The target is a DNA-binding transcriptional regulator of the HxlR family, from Pseudomonadota.

Target sequence: MPTNSHSVLHCQGEHDHAAQTSCSLGKVIDRLADKWAIMAIAQLSDGSLRFNELMRRLPGVSHRMLTLTVRALERDGIVLRTASHSGPAKVDYTLTELGISLLGPLGHLARWADARQDDIVAARASYDQAETARKETQARQHRL

Starting binder: PPSPFSLDQNVEWMVRVVRVAAANNDPESAVDWLDGHMRRHGMADKADEVVAKAKELLGQGKTEELVEFIERLRQ

In silico complex, binder last:
């Protein structure tokens, strides 16, 4: 039997408030909430990189922020810091097997986002039109 | 465009990604990743052939046969 009916999207916090903190999806979101974490994983998807090369591929990231990001990924077992095999450079960052396993789910999410971008744009425009109408009604009521 | 990785490095990495994706029962992601990786790293002329093989072999659970096919790129 396929397992598609056993979605792990549901966080089961029935009668036990402590159980709501053990949700696997919630824990993953907490660990990867930093956009630099996801972007760093994506840049490492093609192979290992030196710190400075990774930073060059992430426009806008500071040295301090990337340092914190790769340390957190290393702590979570997603990234491995290894000695370089060439030249005087000392350190490569590479995805572990756990890190590589995230490329599938992230790829699925990215493909969904790309496929649905027009739907999202349309929904935002509809919402913004409704918000404009509500603000105009409220403004007219203030003048009365 | 030139890859910053050697052919040996690329083949080694492709084999690793394919094995992880197969272990996760996610052949569609492996196929998509292979297609993109090969085109970004100087193997665009072989990408269609490898993608077709990946669809065939991973769909049959024949991961190690796909690995052998990818290894032949070193030749």
């Amino acid at each position: 039997m396929p397992t598609n009916s056993h979605s792990v999207l549901h966080c089961q916090g029935e009668h036990d408030h402590a159980a709501q903190t053990s949700c696997s999806l919630g824990k993953v979101i907490d660990r990867l909430a930093d956009k630099w974490a996801i972007m760093a994983i994506a840049q490492l998807s093609d192979g290992s990189l030196r710190f400075n090369e990774l930073m060059r591929r992430l426009p806008g990231v500071s040295h301090r922020m990337l340092t914190l990001t790769v340390r957190a990924l290393e702590r979570d077992g997603i990234v491995l810091r290894t000695a370089s095999h060439s030249g005087p450079a000392k350190v490569d960052y590479t995805l572990t097997e756990l890190g590589i396993s995230l490329l599938g789910p992230l790829g699925h999410l990215a493909r969904w986002a790309d496929a649905r971008q027009d739907d999202i744009v349309a929904a935002r425009a509809s919402y913004d039109q409704a918000e404009t109408a509500r603000k105009e009604t409220q403004a007219r009521q203030h003048r009365l | 465009p030139p890859s910053p990785f050697s052919l040996d490095q690329n083949v080694e990495w492709m084999v690793r990604v394919v094995r992880v994706a197969a272990a996760n029962n996610d052949p569609e992601s492996a196929v998509d990743w292979l297609d993109g990786h090969m085109r970004r790293h100087g193997m665009a002329d072989k990408a269609d052939e490898v993608v077709a093989k990946a669809k065939e072999l991973l769909g049959q659970g024949k991961t190690e046969e796909l690995v052998e096919f990818i290894e032949r790129l070193r030749q």

All structures and binding outcomes here are computed predictions, not measurements.

What does E28->K + H41->N do to the starting binder, our first baseline? Its E28, in helix 2, grazes target H108, and its loop residue H41 hydrogen-bonds to target D46.

Result: The candidate ranks far worse and cannot be placed reliably on the target. A positive lysine may be unwelcome near target H108 and R111, though neither edit is tested alone.

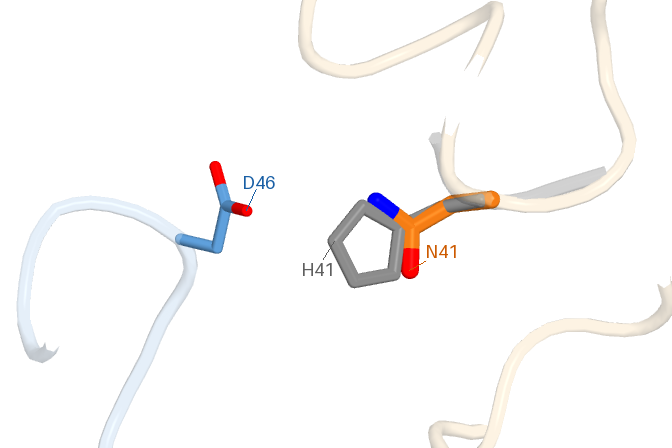
H41->N overlaid on the baseline pose near target D46, with the old side chain gray, the new one orange and the target blue. These views use one predicted model apiece and draw its polar contacts as dashes; some don't hold up in repeat predictions, and the text doesn't count them.

How does P4->E + D26->N + D32->G + R40->Q fare? In the binder's loops, P4 brushes target R57 and D26 hydrogen-bonds to target H108. From helix 2, D32 and R40 form salt bridges with target R111 and D46, respectively.

Result: These edits are expected to hurt greatly, and no dependable arrangement emerges. Removing the charges behind both salt bridges is a plausible cause, and glycine may also loosen the helix.

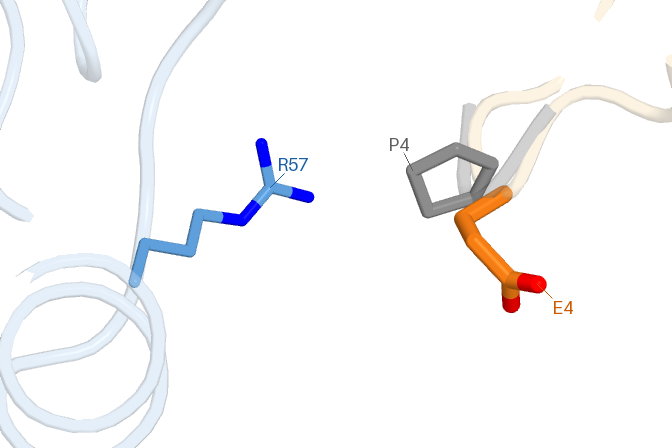
P4->E overlaid on the baseline pose near target R57.

What about E28->Y + D32->E + R40->S + H41->E? Binder E28 grazes target H108, D32 pairs with target R111, and R40 and H41 both engage target D46.

Result: The set is predicted to be very harmful, leaving the binder's position uncertain. Target D46 would lose a positive partner and gain a negative neighbor, which probably repels it.

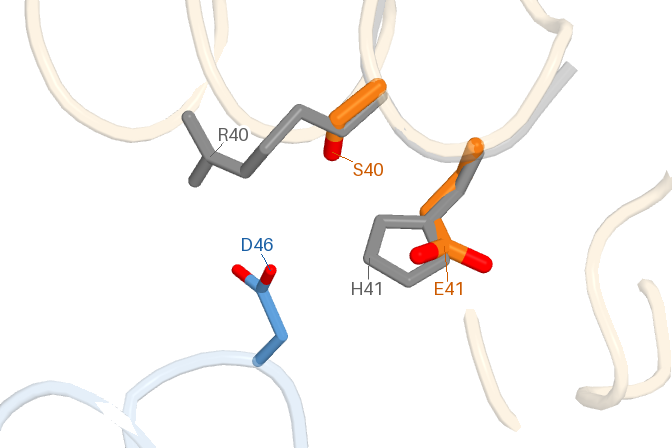
H41->E + R40->S overlaid on the baseline pose near target D46.

What happens with W13->Q + V20->A in helix 1? Binder W13 hydrogen-bonds to the backbone of target S45 and rests against S45, D46, G47, L95 and I100. Binder V20 lies against target E97, I100 and S101.

Result: This candidate ranks better and becomes the baseline. Q13 keeps the backbone bond and the contacts with target S45 to G47, while A20 only skims target I100. Binder P4 and E28 settle against target R57 and H108, and binder W33 shifts its bond from the backbone of target S45 to its side chain. Less bulk may let the binder seat more comfortably.

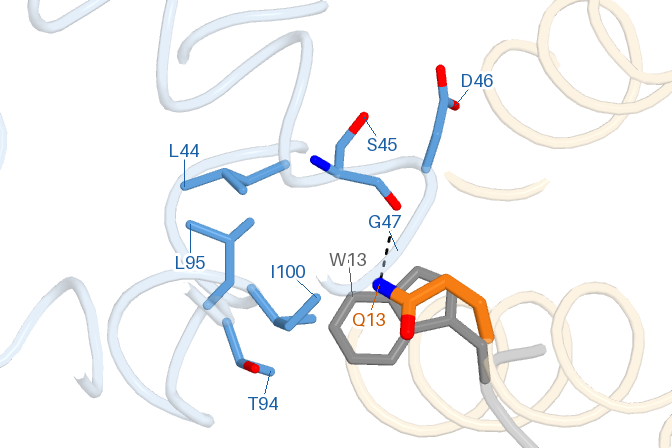
W13->Q with target S45, D46, G47, L95 and I100.

Does D26->N + R40->S change the prediction? Binder D26 touches and hydrogen-bonds to target H108, while R40 forms a salt bridge with target D46.

Result: It ranks much worse, with no trustworthy placement. Both replacements are polar but neutral, suggesting that charge matters at one or both sites.

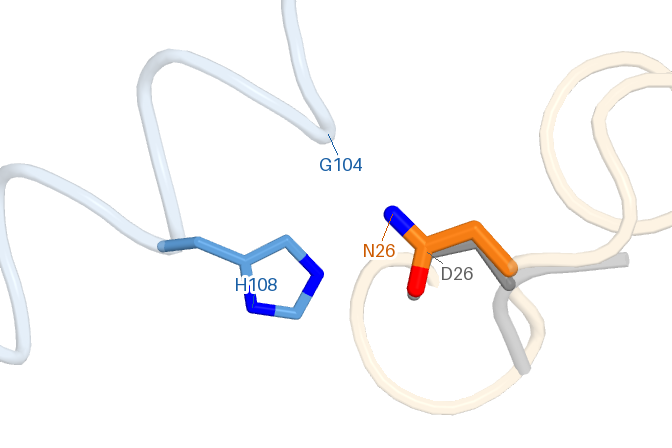
D26->N overlaid on the baseline pose near target G104 and H108.

What follows from F5->M + R16->N + D26->N + E28->D? Binder loop residue F5 covers target D46, G47 and L49. R16, in helix 1, bonds to the target's L95 backbone, pairs with its E97 and touches its I100. Binder D26 and E28 meet target H108.

Result: The combination is expected to hurt badly, and the modelled complex is unreliable. Shorter side chains at 16 and 28 may fall short of their partners, but no single edit can be blamed.

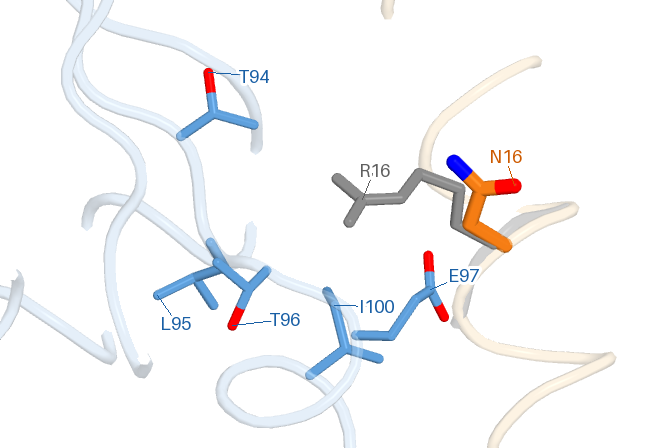
R16->N overlaid on the baseline pose near target L95, E97 and I100.

How does F5->Y + P27->A compare? Binder F5 sits against target D46, G47 and L49, while P27, in helix 2, has no lasting target contact.

Result: The pair is predicted to be helpful and is carried forward. Y5 retains the packing and adds hydrogen bonds to the backbone of target G47 and S48. A27 stays off the target, but nearby binder S29 gains bonds to target H108 and R111. The benefit could come from the tyrosine hydroxyl, from helix 2 adjusting without proline, or both.

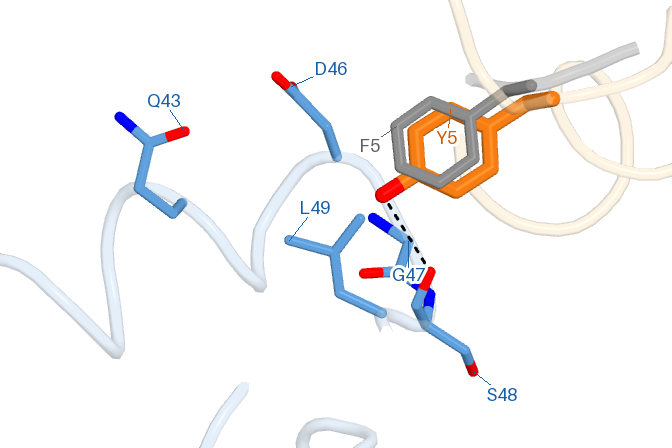
F5->Y with target D46, G47, S48 and L49.

What is the effect of P1->Y + H41->E? P1, at the binder's tip, makes no consistent contact, and H41 touches and hydrogen-bonds to target D46.

Result: The candidate ranks far worse and finds no convincing position. Repulsion between binder E41 and target D46 is a likely reason, as in the earlier candidate with this glutamate.

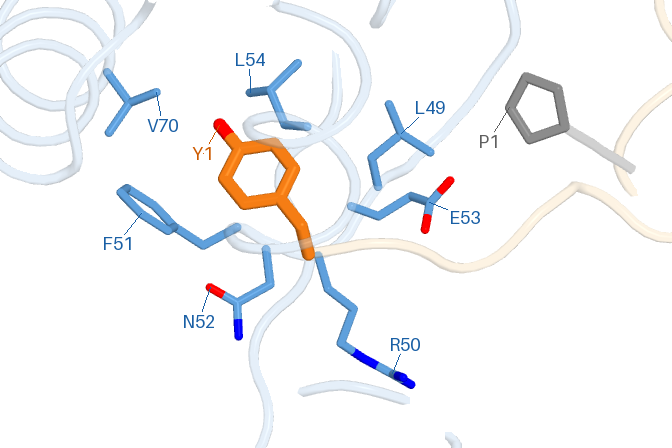
P1->Y overlaid on the baseline pose, with target L49 through L54 and V70.

Where does A20->V + A21->L + N24->E + H41->N lead? In helix 1, A20 skims target I100, A21 has no regular partner and N24 brushes target S101. Binder H41 bonds to target D46.

Result: Together the edits are expected to help, and all enter the baseline. The restored V20 nestles against target E97, I100 and S101, L21 lightly meets target I100, S101, L103 and G104, and E24 rests on target S101. Binder E28 gains contact with target R111. Fuller coverage of the target helix may outweigh the bond lost at N41, which only grazes target D46.

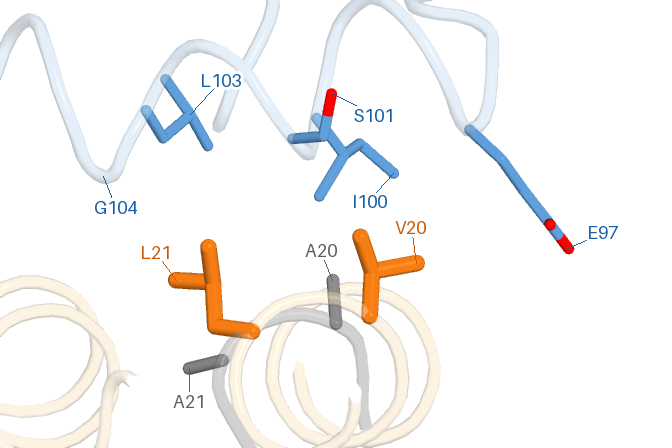
A20->V + A21->L with target E97, I100, S101, L103 and G104.

What comes of P2->L + Y5->W in the binder's opening loop? P2 brushes target R57, while Y5 lies on target D46 and G47 and bonds to the G47 and S48 backbone.

Result: The ranking hardly moves, so the baseline stays. L2 makes no lasting contact. W5 spreads across target D46 to L49 but keeps only the S48 bond, so broader packing may offset the lost bond.

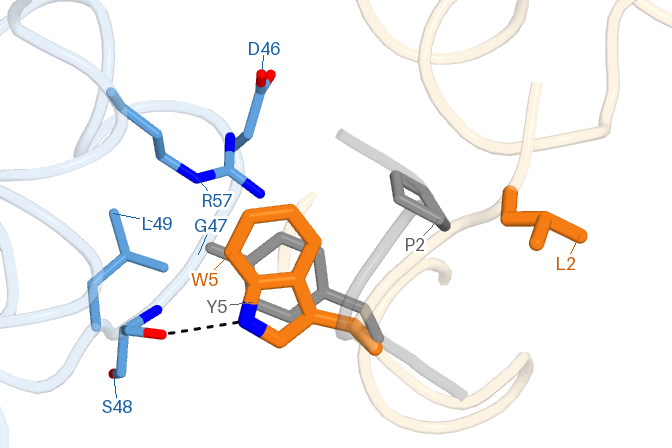
Y5->W + P2->L with target D46 through L49 and R57.

And Y5->F + W33->F? Binder Y5 bonds to the backbone of target G47 and S48, and W33, in helix 2, touches and hydrogen-bonds to target S45.

Result: These edits are predicted to be harmless, but are not kept. F5 lies on target D46, G47 and L49, and F33 on target S45, both without hydrogen bonds. Ring packing may therefore matter most, which weakens the case for crediting the tyrosine hydroxyl earlier.

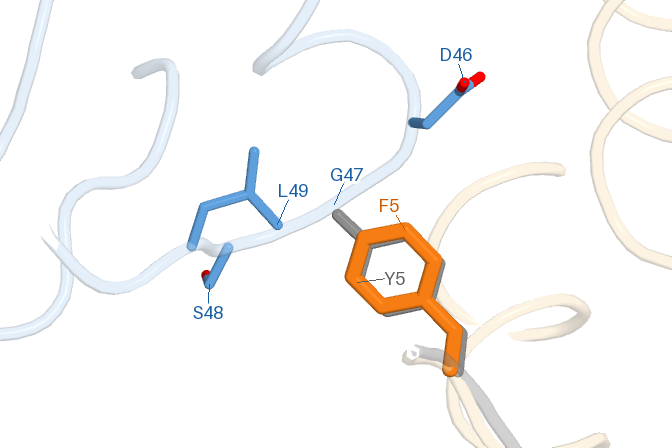
Y5->F with target D46, G47, S48 and L49.

How does the binder respond to Q13->H + R16->Y? Its Q13 bonds to the backbone of target S45, while its R16 bonds to that of target L95 and leans on I100.

Result: It ranks much worse. H13 bonds to the backbone of target S45 and G47, and Y16 bonds to that of target E97 while touching E97 and I100. Binder L21 and W33 gain contacts, but V20 loses target S101 and D26 loses target H108. The new rings may shift the binder at the expense of those sites.

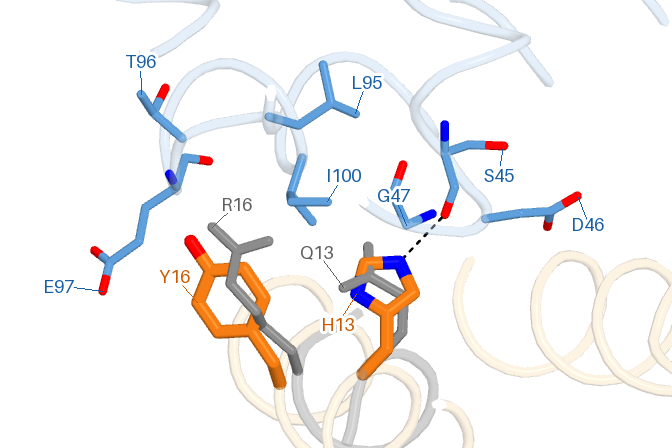
Q13->H + R16->Y with target S45, G47, L95, E97 and I100.

What does V20->F + D26->T bring? Binder V20 fits against target E97, I100 and S101, and D26 bonds to target H108.

Result: The pair is predicted to be strongly harmful. F20 touches only target E97 and I100, and neither T26 nor binder E28 stays against target H108. Threonine may be a poor substitute for aspartate, or the large ring may push the binder away.

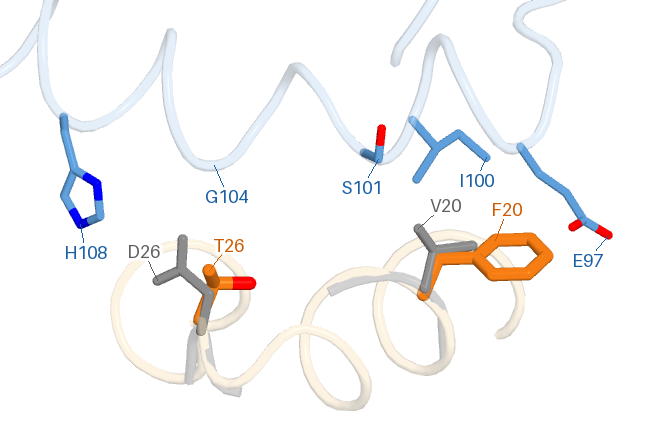
V20->F + D26->T with target E97, I100, S101 and H108.

How about Y5->K + V17->A + L21->M + E24->R? Binder Y5 covers target D46 and G47. Along helix 1, V17 rests on target I100, L21 skims the surface around target L103, and E24 meets target S101.

Result: This set is expected to hurt considerably. K5 keeps target G47 and the S48 backbone bond but loses D46, and A17 scarcely reaches target I100. M21 and R24 touch target L103 and S101, while binder D26 and E28 stop packing against target H108. Losing the ring and the valine's bulk may unseat the binder.

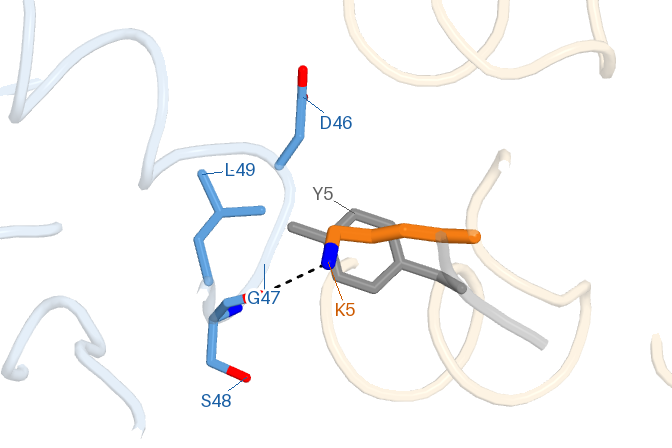
Y5->K with target D46, G47, S48 and L49.

Does P1->F + D32->M make a difference? Binder P1 now rests on target R57, and D32 lies against target R111, forming a salt bridge.

Result: The candidate ranks about level, and the baseline is unchanged. F1 and M32 touch the same partners, although the bridge disappears and binder E28 no longer packs against target R111. This particular bridge appears dispensable.

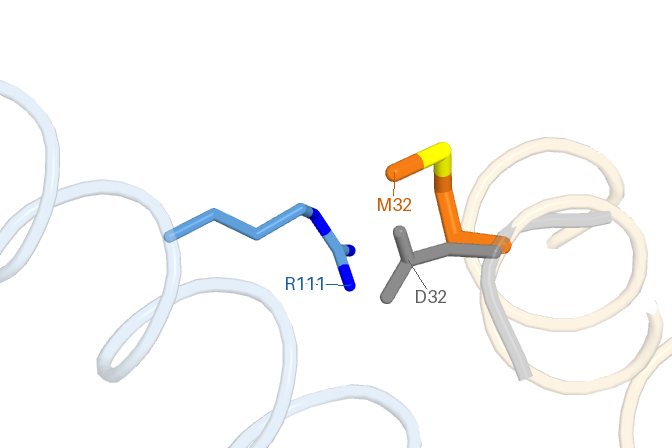
D32->M with target R111.

What is predicted for V20->L + D26->E + H37->Q + N41->E? Binder V20 meets target E97, I100 and S101, and D26 bonds to target H108. H37, in helix 2, hydrogen-bonds to target D46, which binder N41 grazes.

Result: It ranks far worse, with no credible bound arrangement. Glutamate near target D46 is again a suspect, though the other edits may contribute.

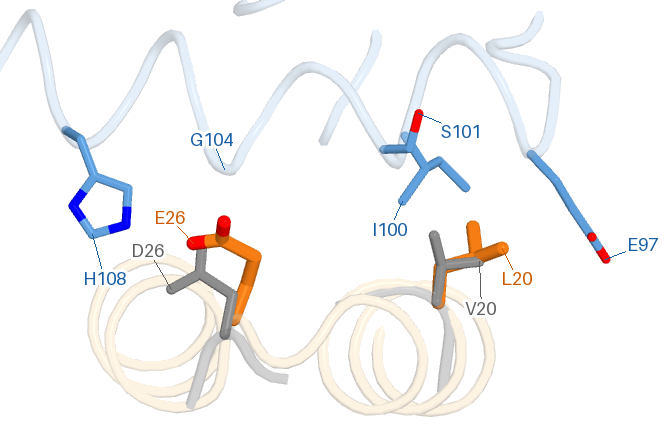
D26->E + V20->L overlaid on the baseline pose near target E97, I100, S101 and H108.

The best design ranks far better than the start and carries F5->Y + W13->Q + A21->L + N24->E + P27->A + H41->N.

Final binder: PPSPYSLDQNVEQMVRVVRVLAAENDAESAVDWLDGHMRRNGMADKADEVVAKAKELLGQGKTEELVEFIERLRQ

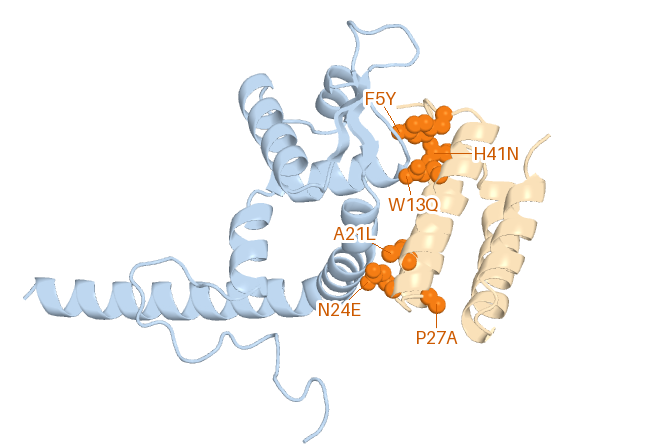
The whole final complex, with the target pale blue, the binder pale orange and side chains that differ from the start as orange spheres.

What does this target want from a binder? Around target S45 to L49, the predictions favor aromatic rings at binder positions 5 and 33, glutamine at 13, and H37 and R40 as partners for target D46. Around target I100, they favor compact valines at binder positions 17 and 20, accompanied by L21 and E24, with R16 reaching the target's L95 backbone. Facing target H108 and R111, they favor acidic D26 and E28 and hydrogen-bonding S29 on the binder, while position 32 tolerates methionine.

The predictions argue against glutamate at binder position 41, a nonaromatic residue at 5, and replacing R16, D26, E28 or R40. Every candidate with such an edit ranks far worse, but each carries other edits too, so these preferences remain inferences.